The starting design was a 76-residue minibinder that laid its two helices against a MarR family DNA-binding transcriptional regulator from Paenibacillus. All structures and binding outcomes described here were computed, not measured.

Target sequence: MNTENDADALALIRAFRQLRHINWRGQHAIEGYTPGETMLLFCVRRSQQDNPRGLKPSEISQHMRIATPSVTQLVNLLVARGALARAADPTDRRAVRITLTGEGERVTELAHQAMRQGLEGLMQHLGHDRARLLVDLLEDVFQYYSAQAAADTDAPFCESGAPDPKPSE

Starting binder sequence: MSKKKTKKQKRIEENLEFYFFRALYILQKSDKEMKELLDAYDSGNFTKKDRKKLKRVLKKLSEIPDFVKALKKYMN

The predicted pose of the binder on its target:
């Protein structure tokens, strides 16, 4: 590709990085929680309707797509901070389920309201048509790079250096 | 006082909040690589090797399509 495409892609990278560093409005409500801890709190919050008794750590691992030892470490930290609790699984005596405490409910609700207010404020600032255009453009950007990943990306490091024999047609 | 949300609207909001914070997590995990790319470009030292790294970083960011879909549903 040419240098103009690089400059455009890097402008996008710069914009995403600026958004991360400015922080969305609700960052103060969850001050002191890492992004991984915050994602885990909302993972549990999202599951409450379908699983009011909470999630097993293995289920959290599947939802977050992070390894179970990392989930266990995050859960330990969040339990110690009083945002999560462990409860016995009434259908499996050897399992524990992870639930939000009152503190966890408070923190996630404040972060939710701040996120919603921030997104709605931005959409109000842009106006309906421009906000909708922004979302459509972001979808196109991610679809484009997702297709690029499928076509010519380095695979996760699992290459042994000797590819299979090339099929001929 | 506050309007009672439908089950569908509540699920849309719960997906939005989870995928929003997942996107922040992905951005945090990619921050060092993004900084390195921007520094290389701003210093005039952007090579073909850096261009390959740029594609990999954009691929990692493309692993958050669920946030954009969730946001689109929320806006409807």
């Amino acid at each position: 590709m040419n240098t103009e495409n690089d400059a455009d892609a890097l402008a996008l990278i710069r914009a995403f990085r600026q958004l991360r560093h400015i922080n969305w409005r609700g960052q103060h409500a969850i001050e002191g929680y890492t992004p991984g801890e915050t994602m885990l709190l909302f993972c549990v919050r999202r599951s409450q309707q379908d699983n009011p008794r909470g999630l097993k750590p293995s289920e959290i691992s599947q939802h977050m797509r992070i390894a179970t030892p990392s989930v266990t470490q995050l859960v330990n930290l969040l339990v110690a901070r009083g945002a999560l609790a462990r409860a016995a699984d009434p259908t499996d005596r050897r399992a524990v389920r992870i639930t939000l405490t009152g503190e966890g409910e408070r923190v996630t609700e404040l972060a939710h309201q701040a996120m919603r207010q921030g997104l709605e404020g931005l959409m109000q600032h842009l106006g309906h048509d421009r906000a909708r255009l922004l979302v459509d453009l972001l979808e196109d950007v991610f679809q484009y790079y997702s297709a690029q990943a499928a076509a010519d990306t380095d695979a996760p490091f699992c290459e042994s250096g000797a590819p299979d024999p090339k099929p001929s047609e | 006082m506050s309007k009672k949300k439908t089950k569908k609207q509540k699920r849309i909001e719960e997906n939005l909040e989870f995928y929003f914070f997942r996107a922040l997590y992905i951005l945090q995990k990619s921050d060092k690589e993004m900084k390195e790319l921007l520094d290389a470009y701003d210093s005039g030292n952007f090579t073909k090797k850096d261009r390959k790294k740029l594609k990999r970083v954009l691929k990692k960011l493309s692993e958050i399509p669920d946030f954009v879909k969730a946001l689109k549903k929320y806006m409807n």

On the binder's first helix, Phe18, Phe21 and Tyr25 sat against the target helix bearing Met39 and Phe42, while Asp31 and Asp42 paired with target Arg17 and Arg14. The second helix ran back across the target, from Asp6 and Leu10 past Phe142 to Val135. Each mutant was made from, and compared with, the best design up to that point, called the parent sequence.

Changing binder phenylalanine 21 to histidine left predicted binding about the same. Histidine stayed against target Thr38 and Phe42 and traded Trp24 and Ala111 for Met39, so a smaller, more polar ring seemed an adequate substitute. The parent sequence was retained.

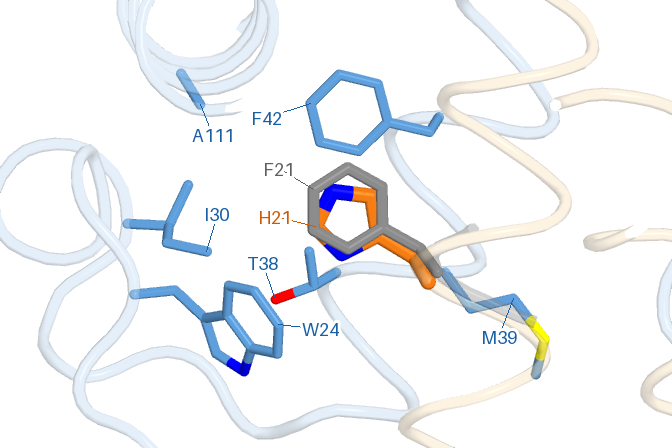
Phenylalanine 21 to histidine, with the old side chain in gray, the new one in orange and target residues, including Trp24, Thr38, Met39 and Phe42, in blue. In every panel, a dashed line is a polar contact in that particular model; the text counts only contacts that most of the models share.

A mutant combining phenylalanine 21 to asparagine with tyrosine 25 to lysine was predicted to bind worse and was dropped. The two rings had covered a patch including target Trp24, Pro35, Gly36, Phe42 and Ile66, whereas their replacements packed only against Met39. Lost nonpolar packing was a likely cause, though the effect could not be assigned to either change.

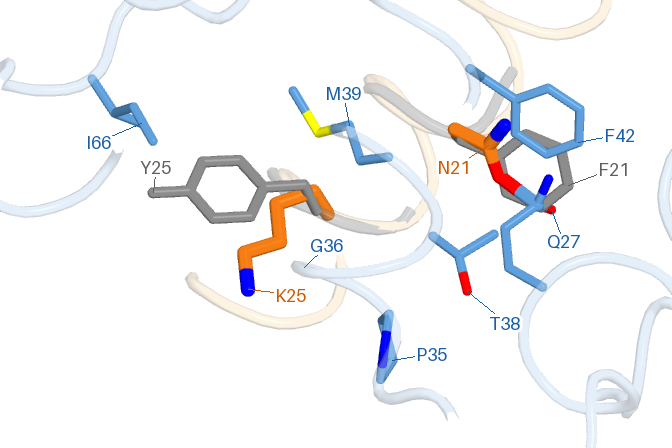
Phenylalanine 21 to asparagine and tyrosine 25 to lysine, beside target Pro35, Thr38, Met39, Phe42 and Ile66.

The predicted effect of aspartate 42 to asparagine was neutral. Late in the first helix, the aspartate had formed a salt bridge with target Arg14, which the uncharged amide only grazed. That charge pair apparently contributed little, and the parent sequence stood.

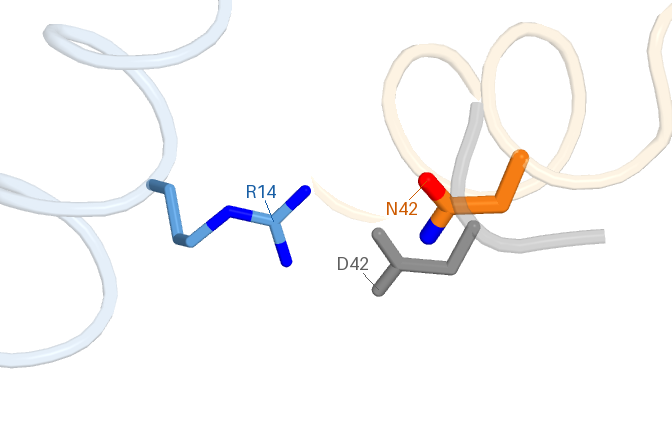
Aspartate 42 to asparagine, next to target Arg14.

Together, tyrosine 25 to methionine and aspartate 31 to leucine were predicted to weaken binding. Methionine kept target Gly36 and Met39 but lost Pro35 and Ile66. Leucine lay along target Arg17 and Arg20, unable to reproduce the aspartate's salt bridge to Arg17 or hydrogen bond to His21. Either loss could have mattered, and neither change was kept.

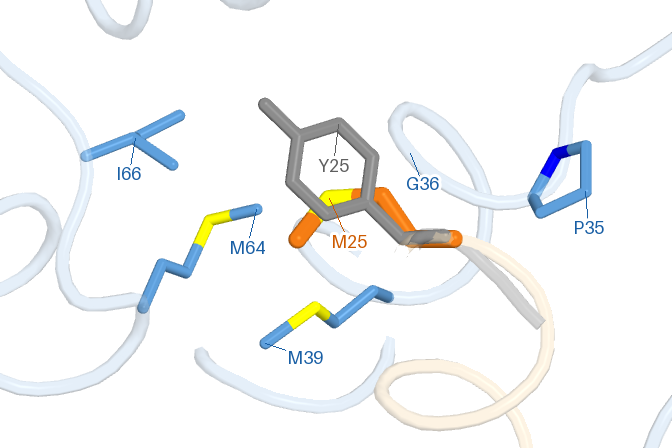
Tyrosine 25 to methionine, with target Pro35, Gly36, Met39, Met64 and Ile66.

With tyrosine 25 to valine as its only change, the binder was predicted to bind more weakly. The tyrosine had spanned target Pro35, Gly36, Met39 and Ile66, while the short, branched valine scarcely reached Pro35 and Met39. This suggested that the site needed reach and a broad face as well as hydrophobicity. Tyrosine stayed.

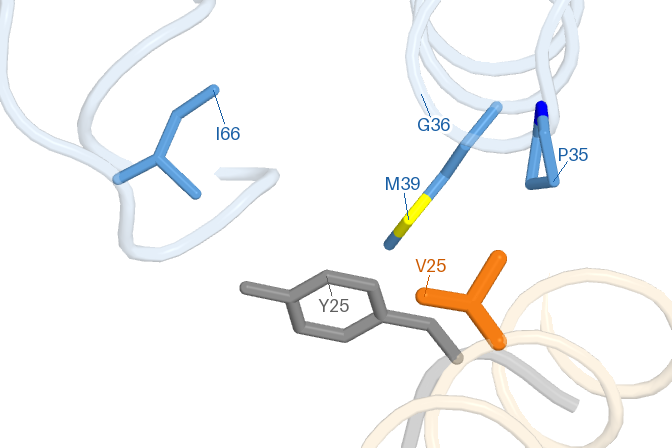
Tyrosine 25 to valine, facing target Pro35, Gly36, Met39 and Ile66.

Glutamate 17 to aspartate, paired with glutamine 28 to aspartate, was predicted to strengthen binding. The shorter binder Asp17 kept its contacts with target Phe42, His112 and Met115 but switched its salt bridge from Arg45 to Arg116. Farther along the first helix, Asp28 remained against target Pro35 and added a salt bridge to Arg20. Both carboxylates plausibly suited this arginine-rich surface, although neither was tested alone. This mutant became the parent sequence.

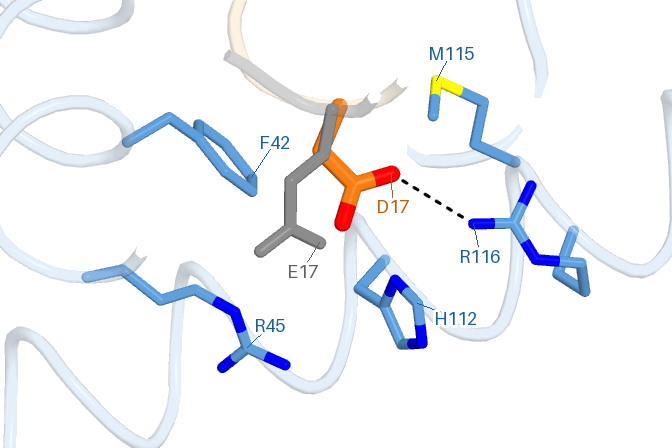
Glutamate 17 to aspartate, among target Phe42, Arg45, His112, Met115 and Arg116.

Changing glutamate 13 to leucine and phenylalanine 21 to methionine made little predicted difference, and the pair was not adopted. Binder position 13 gave up a salt bridge with target Arg116 for packing against His112. Methionine preserved the ring's contacts with target Thr38, Phe42 and Met115, hinting that a flexible nonpolar chain could fill much the same space.

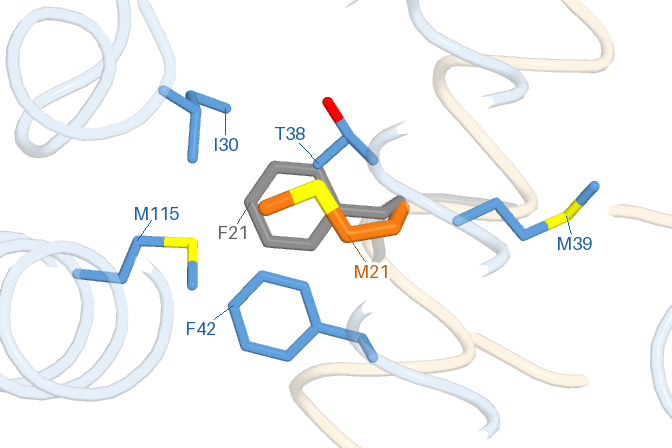
Phenylalanine 21 to methionine, with target Ile30, Thr38, Met39, Phe42 and Met115.

On the second helix, valine 68 to alanine was predicted to bind about as well as the parent sequence. Valine had touched target Leu138, Glu139 and Phe142, and alanine reached only Glu139. The contacts did not clearly explain why this loss was tolerated. Valine was retained.

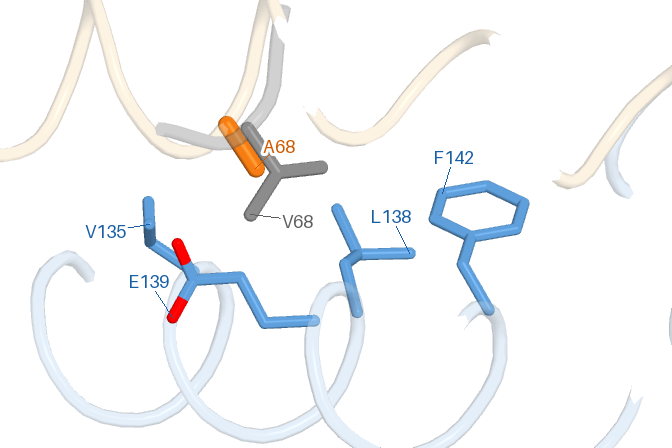
Valine 68 to alanine, opposite target Val135, Leu138, Glu139 and Phe142.

Lysine 72 to isoleucine was predicted neither to stabilize nor to destabilize the complex. Near the binder's C-terminus, the lysine had formed salt bridges with target Asp136 and Glu139. Isoleucine lost these, stayed on target Val135 and added packing against Arg132, perhaps an even exchange. It was not carried forward.

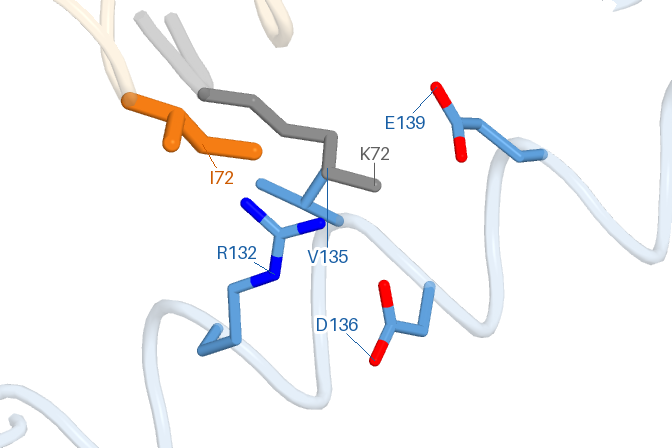
Lysine 72 to isoleucine, near target Arg132, Val135, Asp136 and Glu139.

Predicted binding held steady when leucine 38 was changed to glutamate. This first-helix position lost its hydrophobic contacts with target Leu10 and Ile13 but remained against Arg14 and gained a salt bridge with Arg17. The neighboring arginines probably made the charge acceptable. The parent sequence kept its leucine.

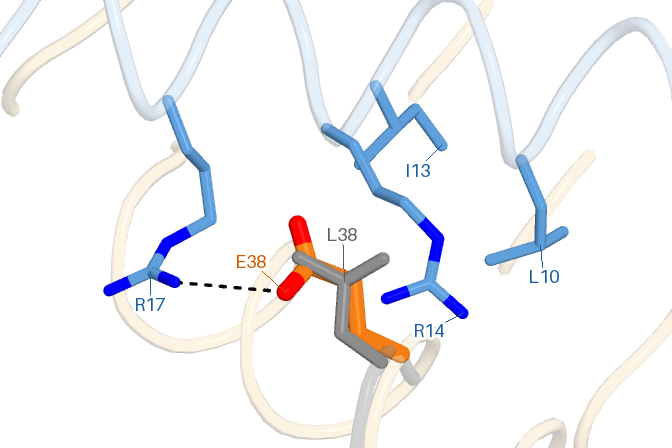
Leucine 38 to glutamate, alongside target Leu10, Ile13, Arg14 and Arg17.

Phenylalanine 20 to histidine had no appreciable predicted effect and was set aside. The phenyl ring had rested on target Trp24 and Met115, and histidine held only Met115. Contact with the tryptophan from this position therefore appeared dispensable.

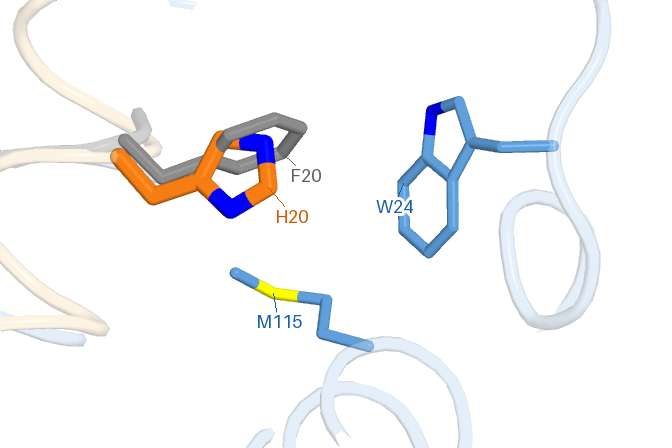
Phenylalanine 20 to histidine, with target Trp24 and Met115.

The leucine 58 to isoleucine mutant was predicted to bind much like the parent sequence, which stayed in place. Moving the side-chain branch closer to the backbone of the second helix preserved contact with target Tyr145 but not Ile13. The exact shape of this residue seemed to matter little.

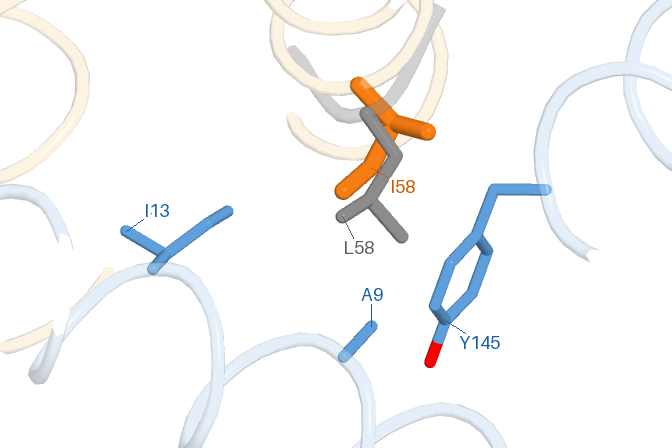
Leucine 58 to isoleucine, near target Ala9, Ile13 and Tyr145.

For aspartate 31 to glutamine together with lysine 60 to serine, the predicted effect was neutral. Glutamine replaced the salt bridge to target Arg17 with a hydrogen bond, lost His21 and leaned on Arg20. Serine made no lasting contact where the lysine had met target Phe157. The surviving polar link to the target's Arg17 may have limited the cost. Neither change was kept.

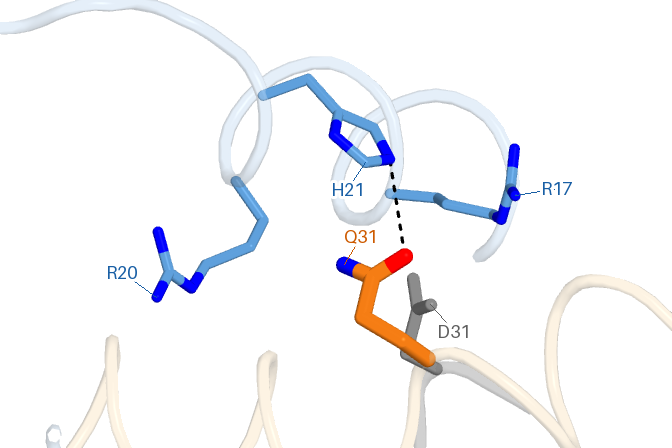
Aspartate 31 to glutamine, beside target Arg17, Arg20 and His21.

Changing proline 65 to isoleucine gave a mutant predicted to bind more tightly. Proline had touched only target Phe142, whereas isoleucine also packed against Glu139 and Gln143, and nearby binder Ser62 gained contact with target Phe142. The larger nonpolar side chain probably fitted this target helix more fully. Removing proline also restored a backbone amide hydrogen, which may have steadied the binder's second helix. The change joined Asp17 and Asp28 in the parent sequence.

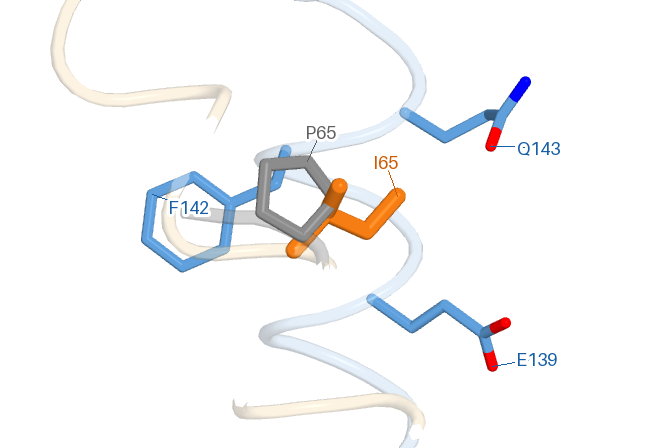
Proline 65 to isoleucine, with target Glu139, Phe142 and Gln143.

Glutamate 14 to aspartate left predicted binding essentially unchanged. Both acids lay against target Arg46 from early in the first helix, so the extra methylene of glutamate appeared unimportant. The parent sequence was not updated.

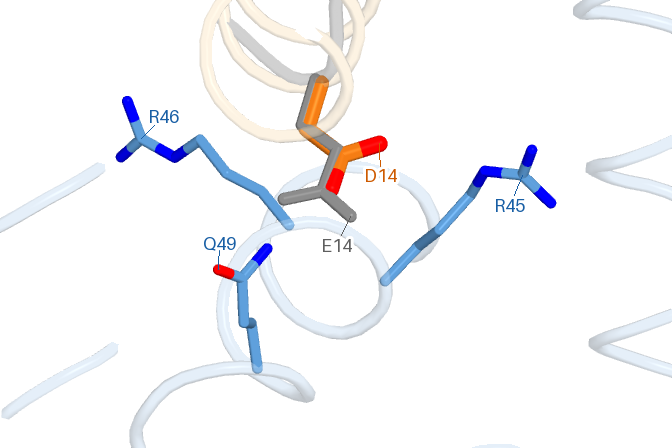
Glutamate 14 to aspartate, near target Arg45, Arg46 and Gln49.

A mutant carrying arginine 22 to tyrosine and leucine 58 to lysine was predicted to bind no better or worse, and was not adopted. The binder's arginine had sat close to the like charge of target Arg65; tyrosine hydrogen-bonded to that residue and still packed against Met39. Lysine, like isoleucine before it, kept target Tyr145 and lost Ile13. The two changes could have been individually neutral or could have offset each other.

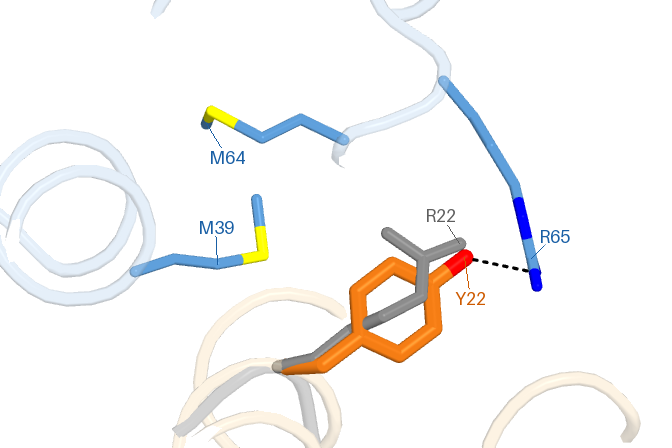
Arginine 22 to tyrosine, beside target Met39, Met64 and Arg65.

With tyrosine 25 changed to phenylalanine, predicted binding was about the same. Phenylalanine covered target Pro35, Gly36, Met39 and Ile66 just as tyrosine had. Set against the valine mutant, this implied that the ring supplied the useful packing and the hydroxyl added little. Tyrosine remained in the parent sequence.

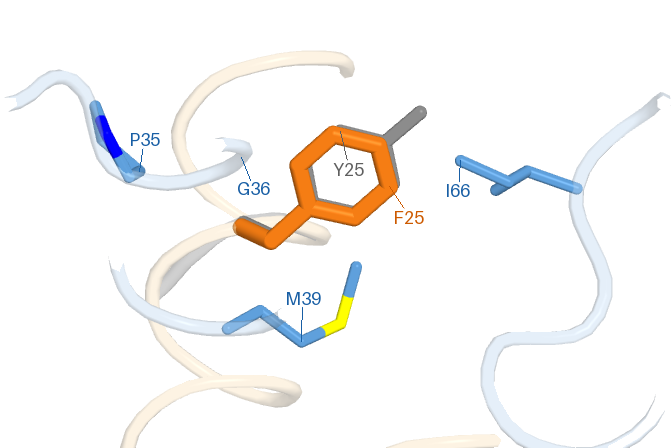
Tyrosine 25 to phenylalanine, with target Pro35, Gly36, Met39 and Ile66.

The best design overall carried glutamate 17 to aspartate, glutamine 28 to aspartate and proline 65 to isoleucine. It was predicted to bind far better than the starting design, and its interface was modelled with confidence.

Final binder sequence: MSKKKTKKQKRIEENLDFYFFRALYILDKSDKEMKELLDAYDSGNFTKKDRKKLKRVLKKLSEIIDFVKALKKYMN

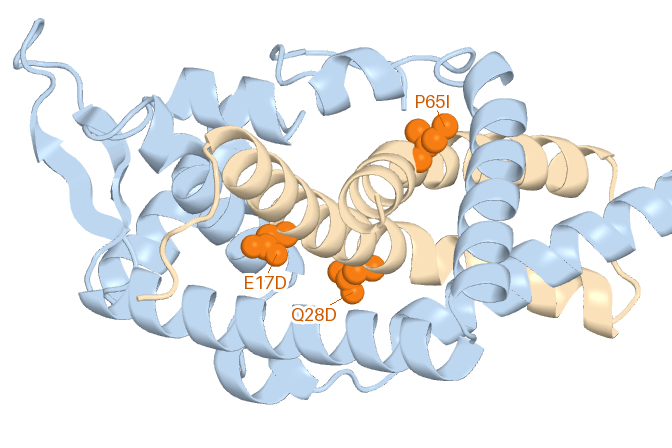
The final complex, with the target in pale blue, the binder in pale orange and the side chains that differ from the start as orange spheres.

Taken together, the predictions favored a binder with an aromatic ring, tyrosine or phenylalanine, at position 25 to cover target Pro35, Gly36, Met39 and Ile66. They favored aspartates at binder positions 17 and 28, judged only as a pair, facing target Arg116 and Arg20, and a substantial nonpolar residue such as isoleucine at position 65 against target Phe142. Binder Phe18, Leu27, Met34, Leu54 and Met75 supplied further packing but were never varied. Single changes at binder positions 14, 20, 21, 38, 42, 58, 68 and 72 were tolerated without predicted gain, even where they removed a salt bridge or a hydrophobic contact. The choices to avoid, by these predictions, were proline at 65 and a small side chain at 25. Lysine and methionine at 25 were also suspect, although their effects could not be separated from those of asparagine at 21 and leucine at 31, respectively.